Mutating a nanobody against a Verrucomicrobiota acyl carrier protein

The target is an acyl carrier protein from Verrucomicrobiota: MPDSRLPRLQRIFRDVLDEPSLQLAEDFSTAAHPEWDSVVMVQIVLAVEQEFGCELEMAQVAEIKSVADILRCLP

The starting binder is a nanobody, numbered sequentially along its chain: QVQLVESGGGVVQPGRSLRLSCAASGSISSFDELGWYRQAPGKQRELVASIIIASGSTNYADSVKGRFTISRDNSKNTMYLQMNSLKPEDTAVYYCYAAADYDDSDGDKAFAIYWGQGTQVTVSS

A model of the two together, with the target as the first chain:
Amino acid sequence: MPDSRLPRLQRIFRDVLDEPSLQLAEDFSTAAHPEWDSVVMVQIVLAVEQEFGCELEMAQVAEIKSVADILRCLP
Amino acid sequence: QVQLVESGGGVVQPGRSLRLSCAASGSISSFDELGWYRQAPGKQRELVASIIIASGSTNYADSVKGRFTISRDNSKNTMYLQMNSLKPEDTAVYYCYAAADYDDSDGDKAFAIYWGQGTQVTVSS
């Protein structure tokens, strides 16, 4: 079964990156995607907190290098 | 470890001005980006204003363009948001943030992002 959180993250990434056809995968990484910079990361964190009703700690954010890392931070 | 503390919030009438301050415990010139976001009760968080330190480029939400101005004073380690022509829809808790990219010990891109505790702005007659 696909992780139901991944389509929700995909909407967030499509919106933040202004890429409406983006196909998000868990291995989508900051290393492979230079458009995922600190400006984008702030927007992603805020949208993730709103979407999932959580608060990401600064230490958790520092460890995020891929979508899989975001999934590990979610409830 | 950097701490950010917002101040300058309050209750004002529509059409008036406020200036928010964000004091940092560390040097703000070491970041790539500084900015402000806001959240009203029951609403989505909104990125309000940002400045890229190296270029001085600014960005503003459409809802605040022409009314709000972001600035900084490096000698005081403080960032500001000047808010003019305030409207009831500007009512929110305002948070400052500071962000940087860096290479971690493995050479991979990582992020340092700090945000403050927030200051309340209320615009009502």

All structures and effects described here are computed predictions, and none has been measured in the laboratory.

Round 1. The starting design receives I52→L + A100→L. In CDR2, I52 has no stable contact with the target, while A100 in CDR3 only grazes target S38. The pair is predicted to boost binding, and this variant becomes the working design. L52 now brushes target V39, and L100 still only grazes S38. A little more nonpolar surface near these residues may help, but such faint contacts explain little, and neither mutation can be credited alone.

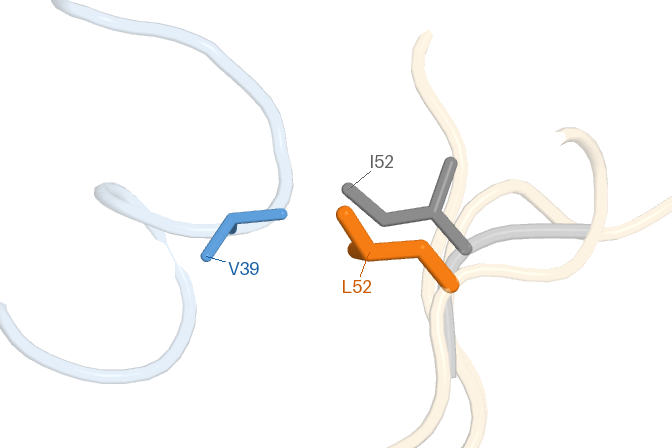
I52→L is shown beside target V39, with the old side chain in gray, the new one in orange and the target in blue, as in all the close-ups. Each close-up shows one of several predicted models, with close polar atoms joined by dashes; the text follows the consensus of the predictions, so the two can differ.

Round 2. In D32→H + A110→R, the CDR1 aspartate being replaced hydrogen-bonds to target S38, and the CDR3 alanine lightly touches target A62 and K65. The combination is predicted to be neutral, so the working design is unchanged. H32 keeps the hydrogen bond. R110 bonds to the backbone of A62 and forms a salt bridge with target E63, but it also puts a positive charge near K65, which loses its salt bridge to binder D104. The gains and losses plausibly cancel.

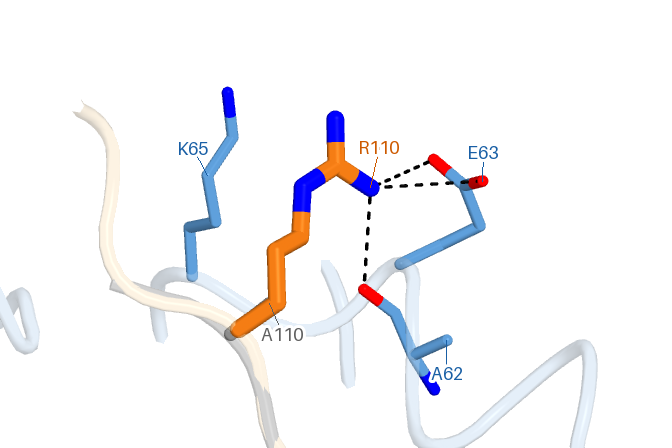
A110→R is shown with target A62, E63 and K65.

Round 3. The single mutation E33→V changes a CDR1 glutamate that lies against target V39. The variant is expected to be a much stronger binder and becomes the working design. V33 rests against the same residue, so the difference probably lies in the chemistry of the contact. Pressing a carboxylate against a hydrocarbon side chain costs it some of its water without supplying a polar partner. Valine can cover V39 without that penalty.

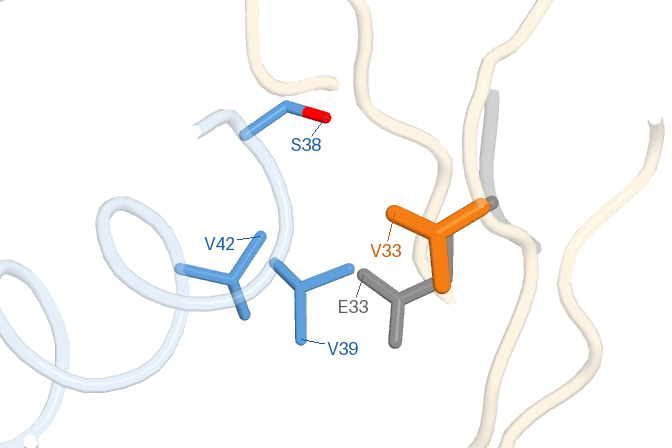
E33→V is shown with target S38, V39 and V42.

Round 4. D101→E + D103→Y alters CDR3, where D101 is in marginal contact with target S38 and D103 has no lasting partner on the target. The modelled interface improves, and both mutations join the working design. E101 makes a backbone hydrogen bond with S38, and binder V33 now leans on S38 as well, while Y103 stays out of steady contact. A closer fit around S38 may account for the gain, although removing the charge at 103 could also contribute.

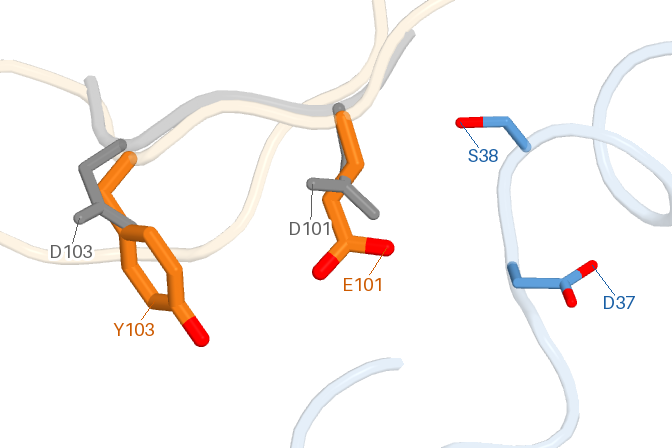
D101→E + D103→Y is shown with target D37 and S38.

Round 5. V33→E + L100→A restores two starting residues, replacing a valine that sits against target S38 and V39 and a leucine that skims S38. This variant underperforms in silico and is set aside. E33 contacts only V39, and A100 skims S38 as the leucine did. Binder D32 and E101 both lose their hydrogen bonds with S38. Given round 3, the returning charge at 33 is the likelier cause, though the alanine may share the blame.

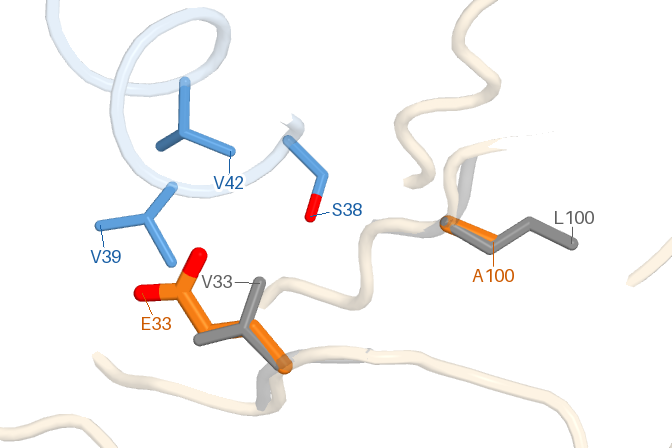
V33→E + L100→A is shown with target S38, V39 and V42.

Round 6. Y97→V + F111→Q replaces two aromatic residues of CDR3. Y97 lies against target V42, and F111 nestles among target T30, W36, D37, S38 and M41. The mutations are predicted to be strongly deleterious and are not kept. V97 no longer holds on to the target. Q111 hydrogen-bonds to the W36 backbone and still meets D37, S38 and M41, but gives up the ring's packing with T30 and W36. Contacts also shift in the binder's framework, where L47 leaves target Q43. New polar bonds seem to be poor compensation for the lost aromatic surface.

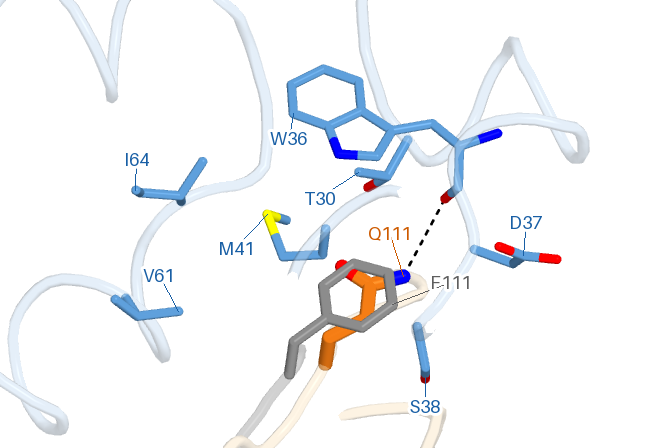
F111→Q is shown with target T30, W36, D37, S38, M41, V61 and I64.

Round 7. With L52→N + Y114→F, the residues changed are the CDR2 leucine that brushes target V39 and a CDR3 tyrosine resting on target M58. The result is expected to be a weaker binder, and the working design stands. N52 has no steady contact, whereas F114 preserves the packing with M58. A polar amide may suit the neighborhood of V39 less well than leucine does, but a role for the missing tyrosine hydroxyl cannot be excluded.

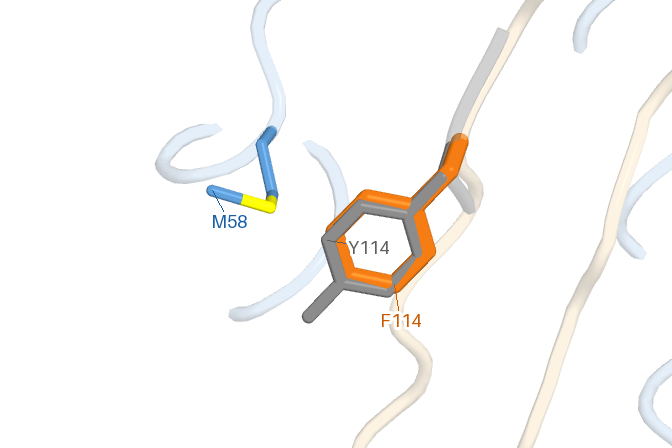
Y114→F is shown with target M58.

Round 8. K109→Y + I113→V also falls in CDR3. K109 lies along target T30 and hydrogen-bonds to the backbone of T30 and W36, while I113 fits among target M41, V42, V45 and V61. The modelled interface deteriorates sharply, so neither mutation is retained. Y109 loses those bonds and merely brushes target K65. V113, shorter by one carbon, reaches only V42, although binder W115 picks up contact with V45. The likely cost is a lost polar anchor together with an underfilled hydrophobic patch, in unknown proportions.

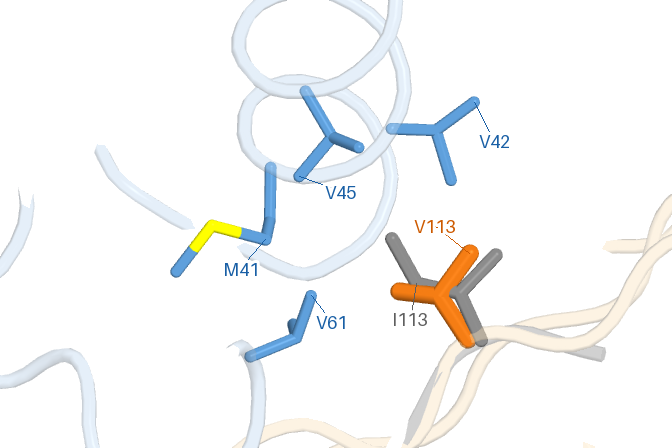
I113→V is shown with target M41, V42, V45 and V61.

Round 9. D32→P + Y102→E removes a CDR1 aspartate that touches and hydrogen-bonds to target S38, along with a CDR3 tyrosine that grazes target A62. The pair is predicted to diminish binding greatly and is dropped. P32 makes only slight contact with S38, and E102 has no stable partner. Binder E101 loses its bond with S38, and framework Y37 and L47 part from target L46 and Q43, respectively. Proline cannot supply the side-chain hydrogen bond that aspartate and histidine can, and it may distort the loop. The added charge at 102 could also be costly.

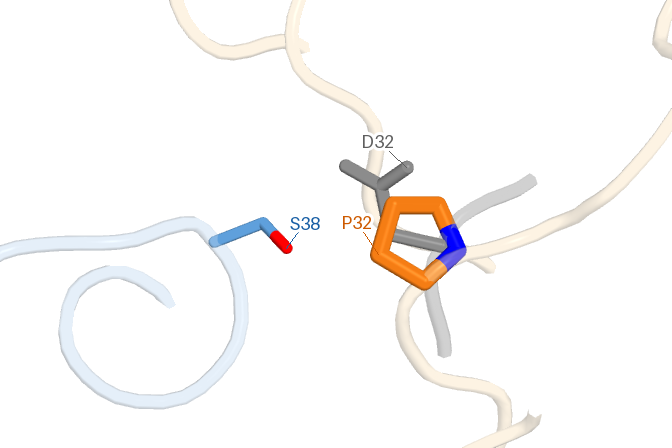
D32→P is shown with target S38.

Round 10. In E101→D + F111→V, the glutamate has a backbone hydrogen bond with target S38, and the phenylalanine spans target T30, W36, D37, S38 and M41. The variant underperforms the working design in silico and is not adopted. D101 bonds to the S38 backbone and touches D37, while V111 retains D37, S38 and M41 but falls short of T30 and W36. New hydrogen bonds appear elsewhere, including one from binder Q39 to target E55. They apparently fail to make up for the smaller side chain at 111.

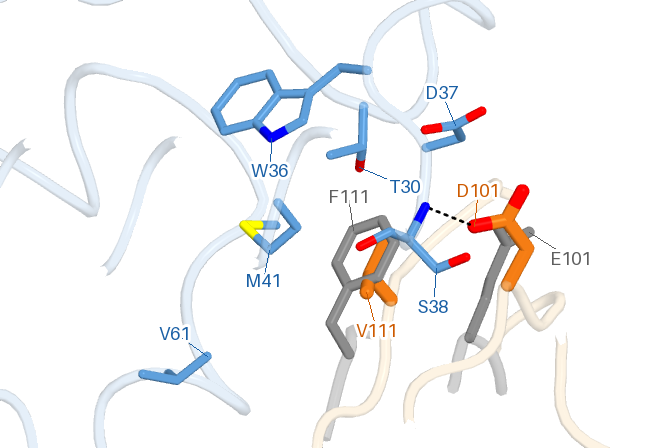
F111→V + E101→D is shown with target T30, W36, D37, S38, M41 and V61.

Round 11. Y102→I + K109→A exchanges the tyrosine at the edge of target A62 and the lysine bonded to the backbone of target T30 and W36. The change is predicted to be deleterious, leaving the working design as it is. I102 finds no lasting contact, and A109 only skims target T30 and K65. Lysine's long chain can carry an amino group to backbone carbonyls, which alanine cannot do. Its loss is a reasonable explanation here and in round 8, although both variants carry another mutation.

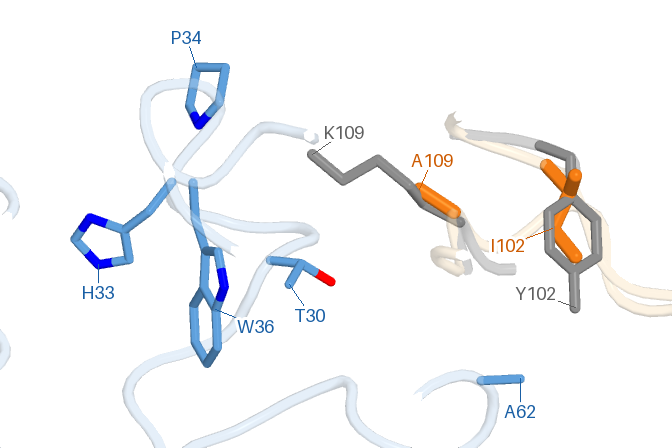
K109→A + Y102→I is shown with target T30, H33, P34, W36 and A62.

Round 12. F111→W + I113→V enlarges the aromatic residue lying between target T30, W36, D37, S38 and M41, and shortens the isoleucine that meets target M41, V42, V45 and V61. This design is expected to be a much weaker binder and is discarded. W111 keeps the phenylalanine's partners and adds a hydrogen bond to the backbone of target I64. V113 touches only V61, and framework Y37 and W115 both lose target L46. As in round 8, valine seems too small for its patch, though the bulkier ring may also push the binder out of place.

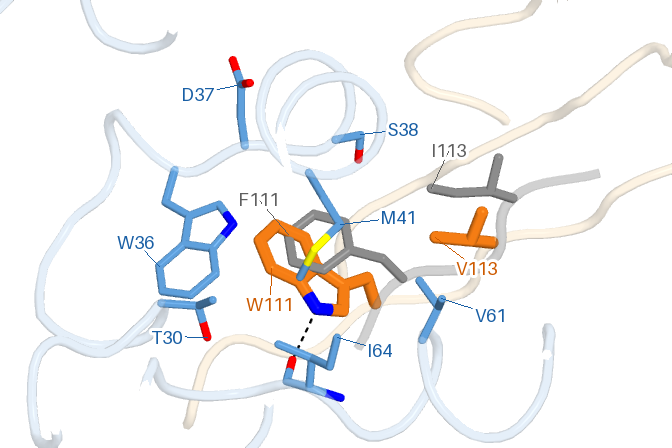
F111→W + I113→V is shown with target T30, W36, D37, S38, M41, V61 and I64.

Round 13. F111→V is made alone, removing the ring that contacts target T30, W36, D37, S38 and M41. It is predicted to diminish binding severely, and the phenylalanine stays. V111 reaches only S38 and M41. This result isolates position 111 and suggests that its site needs a broad side chain, since nonpolar character alone is not enough. The loss exceeds that of round 10, where D101 may have cushioned the same mutation.

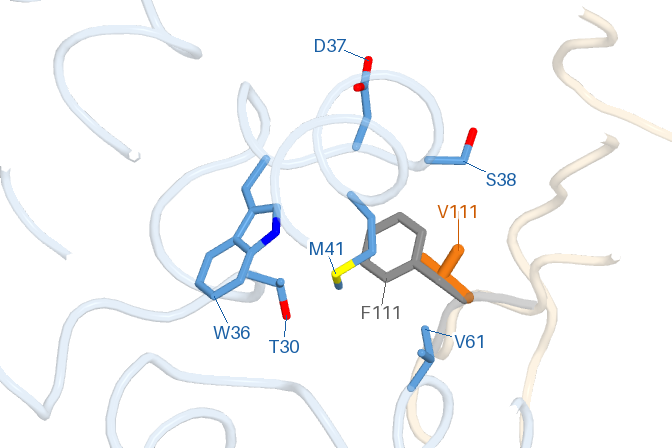
F111→V is shown with target T30, W36, D37, S38, M41 and V61.

Round 14. F111→I + I113→K changes both CDR3 residues that lie against target M41, the former also reaching W36 and its neighbors and the latter V42, V45 and V61. The variant underperforms badly in silico and is not carried forward. It cannot be placed reliably on the target, so no new contacts can be assigned. On chemical grounds, losing the ring while bringing a charge into a hydrophobic patch would be expected to undermine the center of the interface.

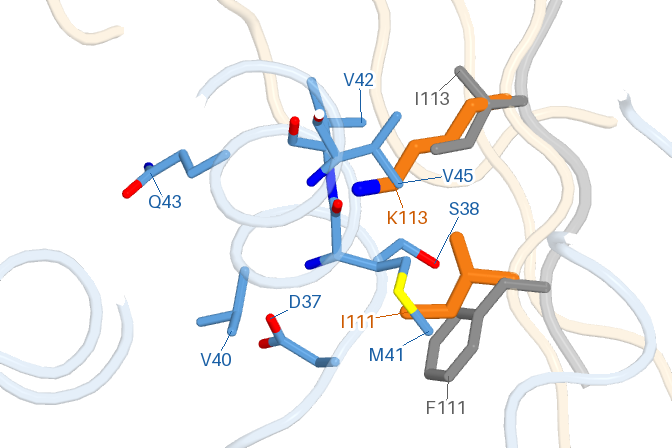
F111→I + I113→K is shown laid onto the working design's pose, with target D37, S38, V40, M41, V42, Q43 and V45.

Round 15. Y97→Q + L100→F replaces the CDR3 tyrosine against target V42 and the leucine that grazes target S38. The modelled interface deteriorates markedly, and the working design is retained. Q97 still touches V42, and F100 remains marginal at S38. The losses appear in the framework, where R45 gives up its salt bridge with target E49 and L47 leaves target Q43 and L46. Since L47 also loses Q43 in round 6, Y97 may help seat the framework on this helix, although the effect of F100 cannot be separated out.

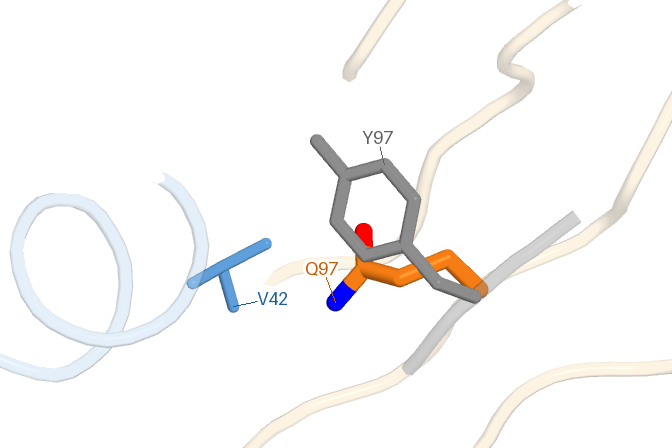
Y97→Q is shown with target V42.

Round 16. Y102→E + A110→D places acidic groups at CDR3 positions that lightly touch target A62 and, in the alanine's case, K65 as well. The pair is predicted to be highly deleterious and is left out. D110 forms a salt bridge with K65, and binder K109 gains a backbone hydrogen bond with that residue, while E102 has no steady contact. These contacts do not explain the loss. One possibility is that more negative charge is unwelcome in an already acidic loop facing an acidic protein. Y102→E also features in the large predicted loss of round 9.

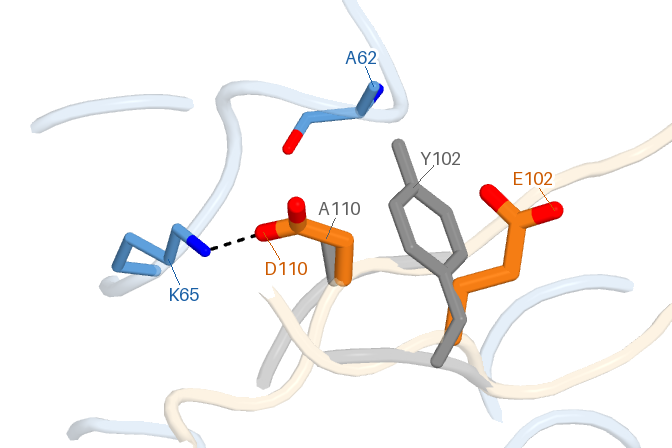
A110→D + Y102→E is shown with target A62 and K65.

Round 17. L52→Y replaces the CDR2 leucine that just reaches target V39. The variant is expected to be a weaker binder, so leucine is kept. Y52 makes fuller contact with V39, which leaves the outcome unexplained by contacts alone. Taken with the isoleucine and asparagine variants, it suggests that this position is sensitive to both shape and polarity.

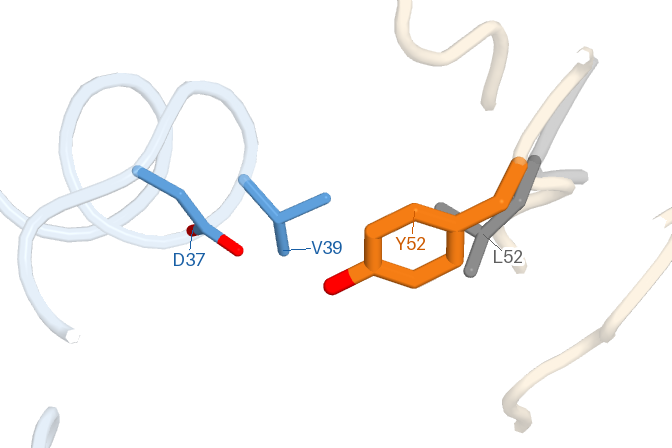
L52→Y is shown with target D37 and V39.

The best design overall is the one reached in round 4, carrying E33→V + I52→L + A100→L + D101→E + D103→Y. It is expected to be a much stronger binder than the starting nanobody, and its interface is modelled with confidence.

Its sequence is: QVQLVESGGGVVQPGRSLRLSCAASGSISSFDVLGWYRQAPGKQRELVASILIASGSTNYADSVKGRFTISRDNSKNTMYLQMNSLKPEDTAVYYCYAALEYYDSDGDKAFAIYWGQGTQVTVSS

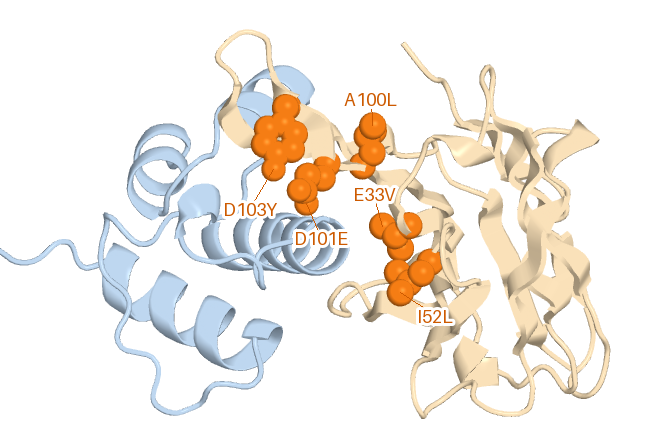
The whole final complex is shown with the target in pale blue, the binder in pale orange and the side chains that differ from the start as orange spheres.

For this target, the predictions favor a binder that covers the helix running from S38 to Q50 with well-fitted, largely nonpolar side chains. The clearest evidence supports a small hydrophobic residue, valine, at binder position 33 against target V39, and phenylalanine at 111 among target T30, W36, D37, S38 and M41. Paired mutations also point to isoleucine at 113 for target M41, V42, V45 and V61, and tyrosine at 97 for target V42. Leucine is the preferred residue tried at 52. The framework extends the interface, with binder Y37, R45, L47 and W115 gathered around target L46, though these positions are never varied.

Around this core, the predictions favor a hydrogen-bonding side chain at binder position 32 for target S38, and lysine at 109 for the backbone of target T30 and W36. The best design also retains salt bridges from binder R45 to target E49 and from binder D104 to target K65. The changes to avoid are a charge against the hydrophobic surface, smaller side chains at 111 or 113 and, less certainly, proline at 32 or glutamate at 102. In these models, an extra hydrogen bond or salt bridge does not repay the loss of close packing.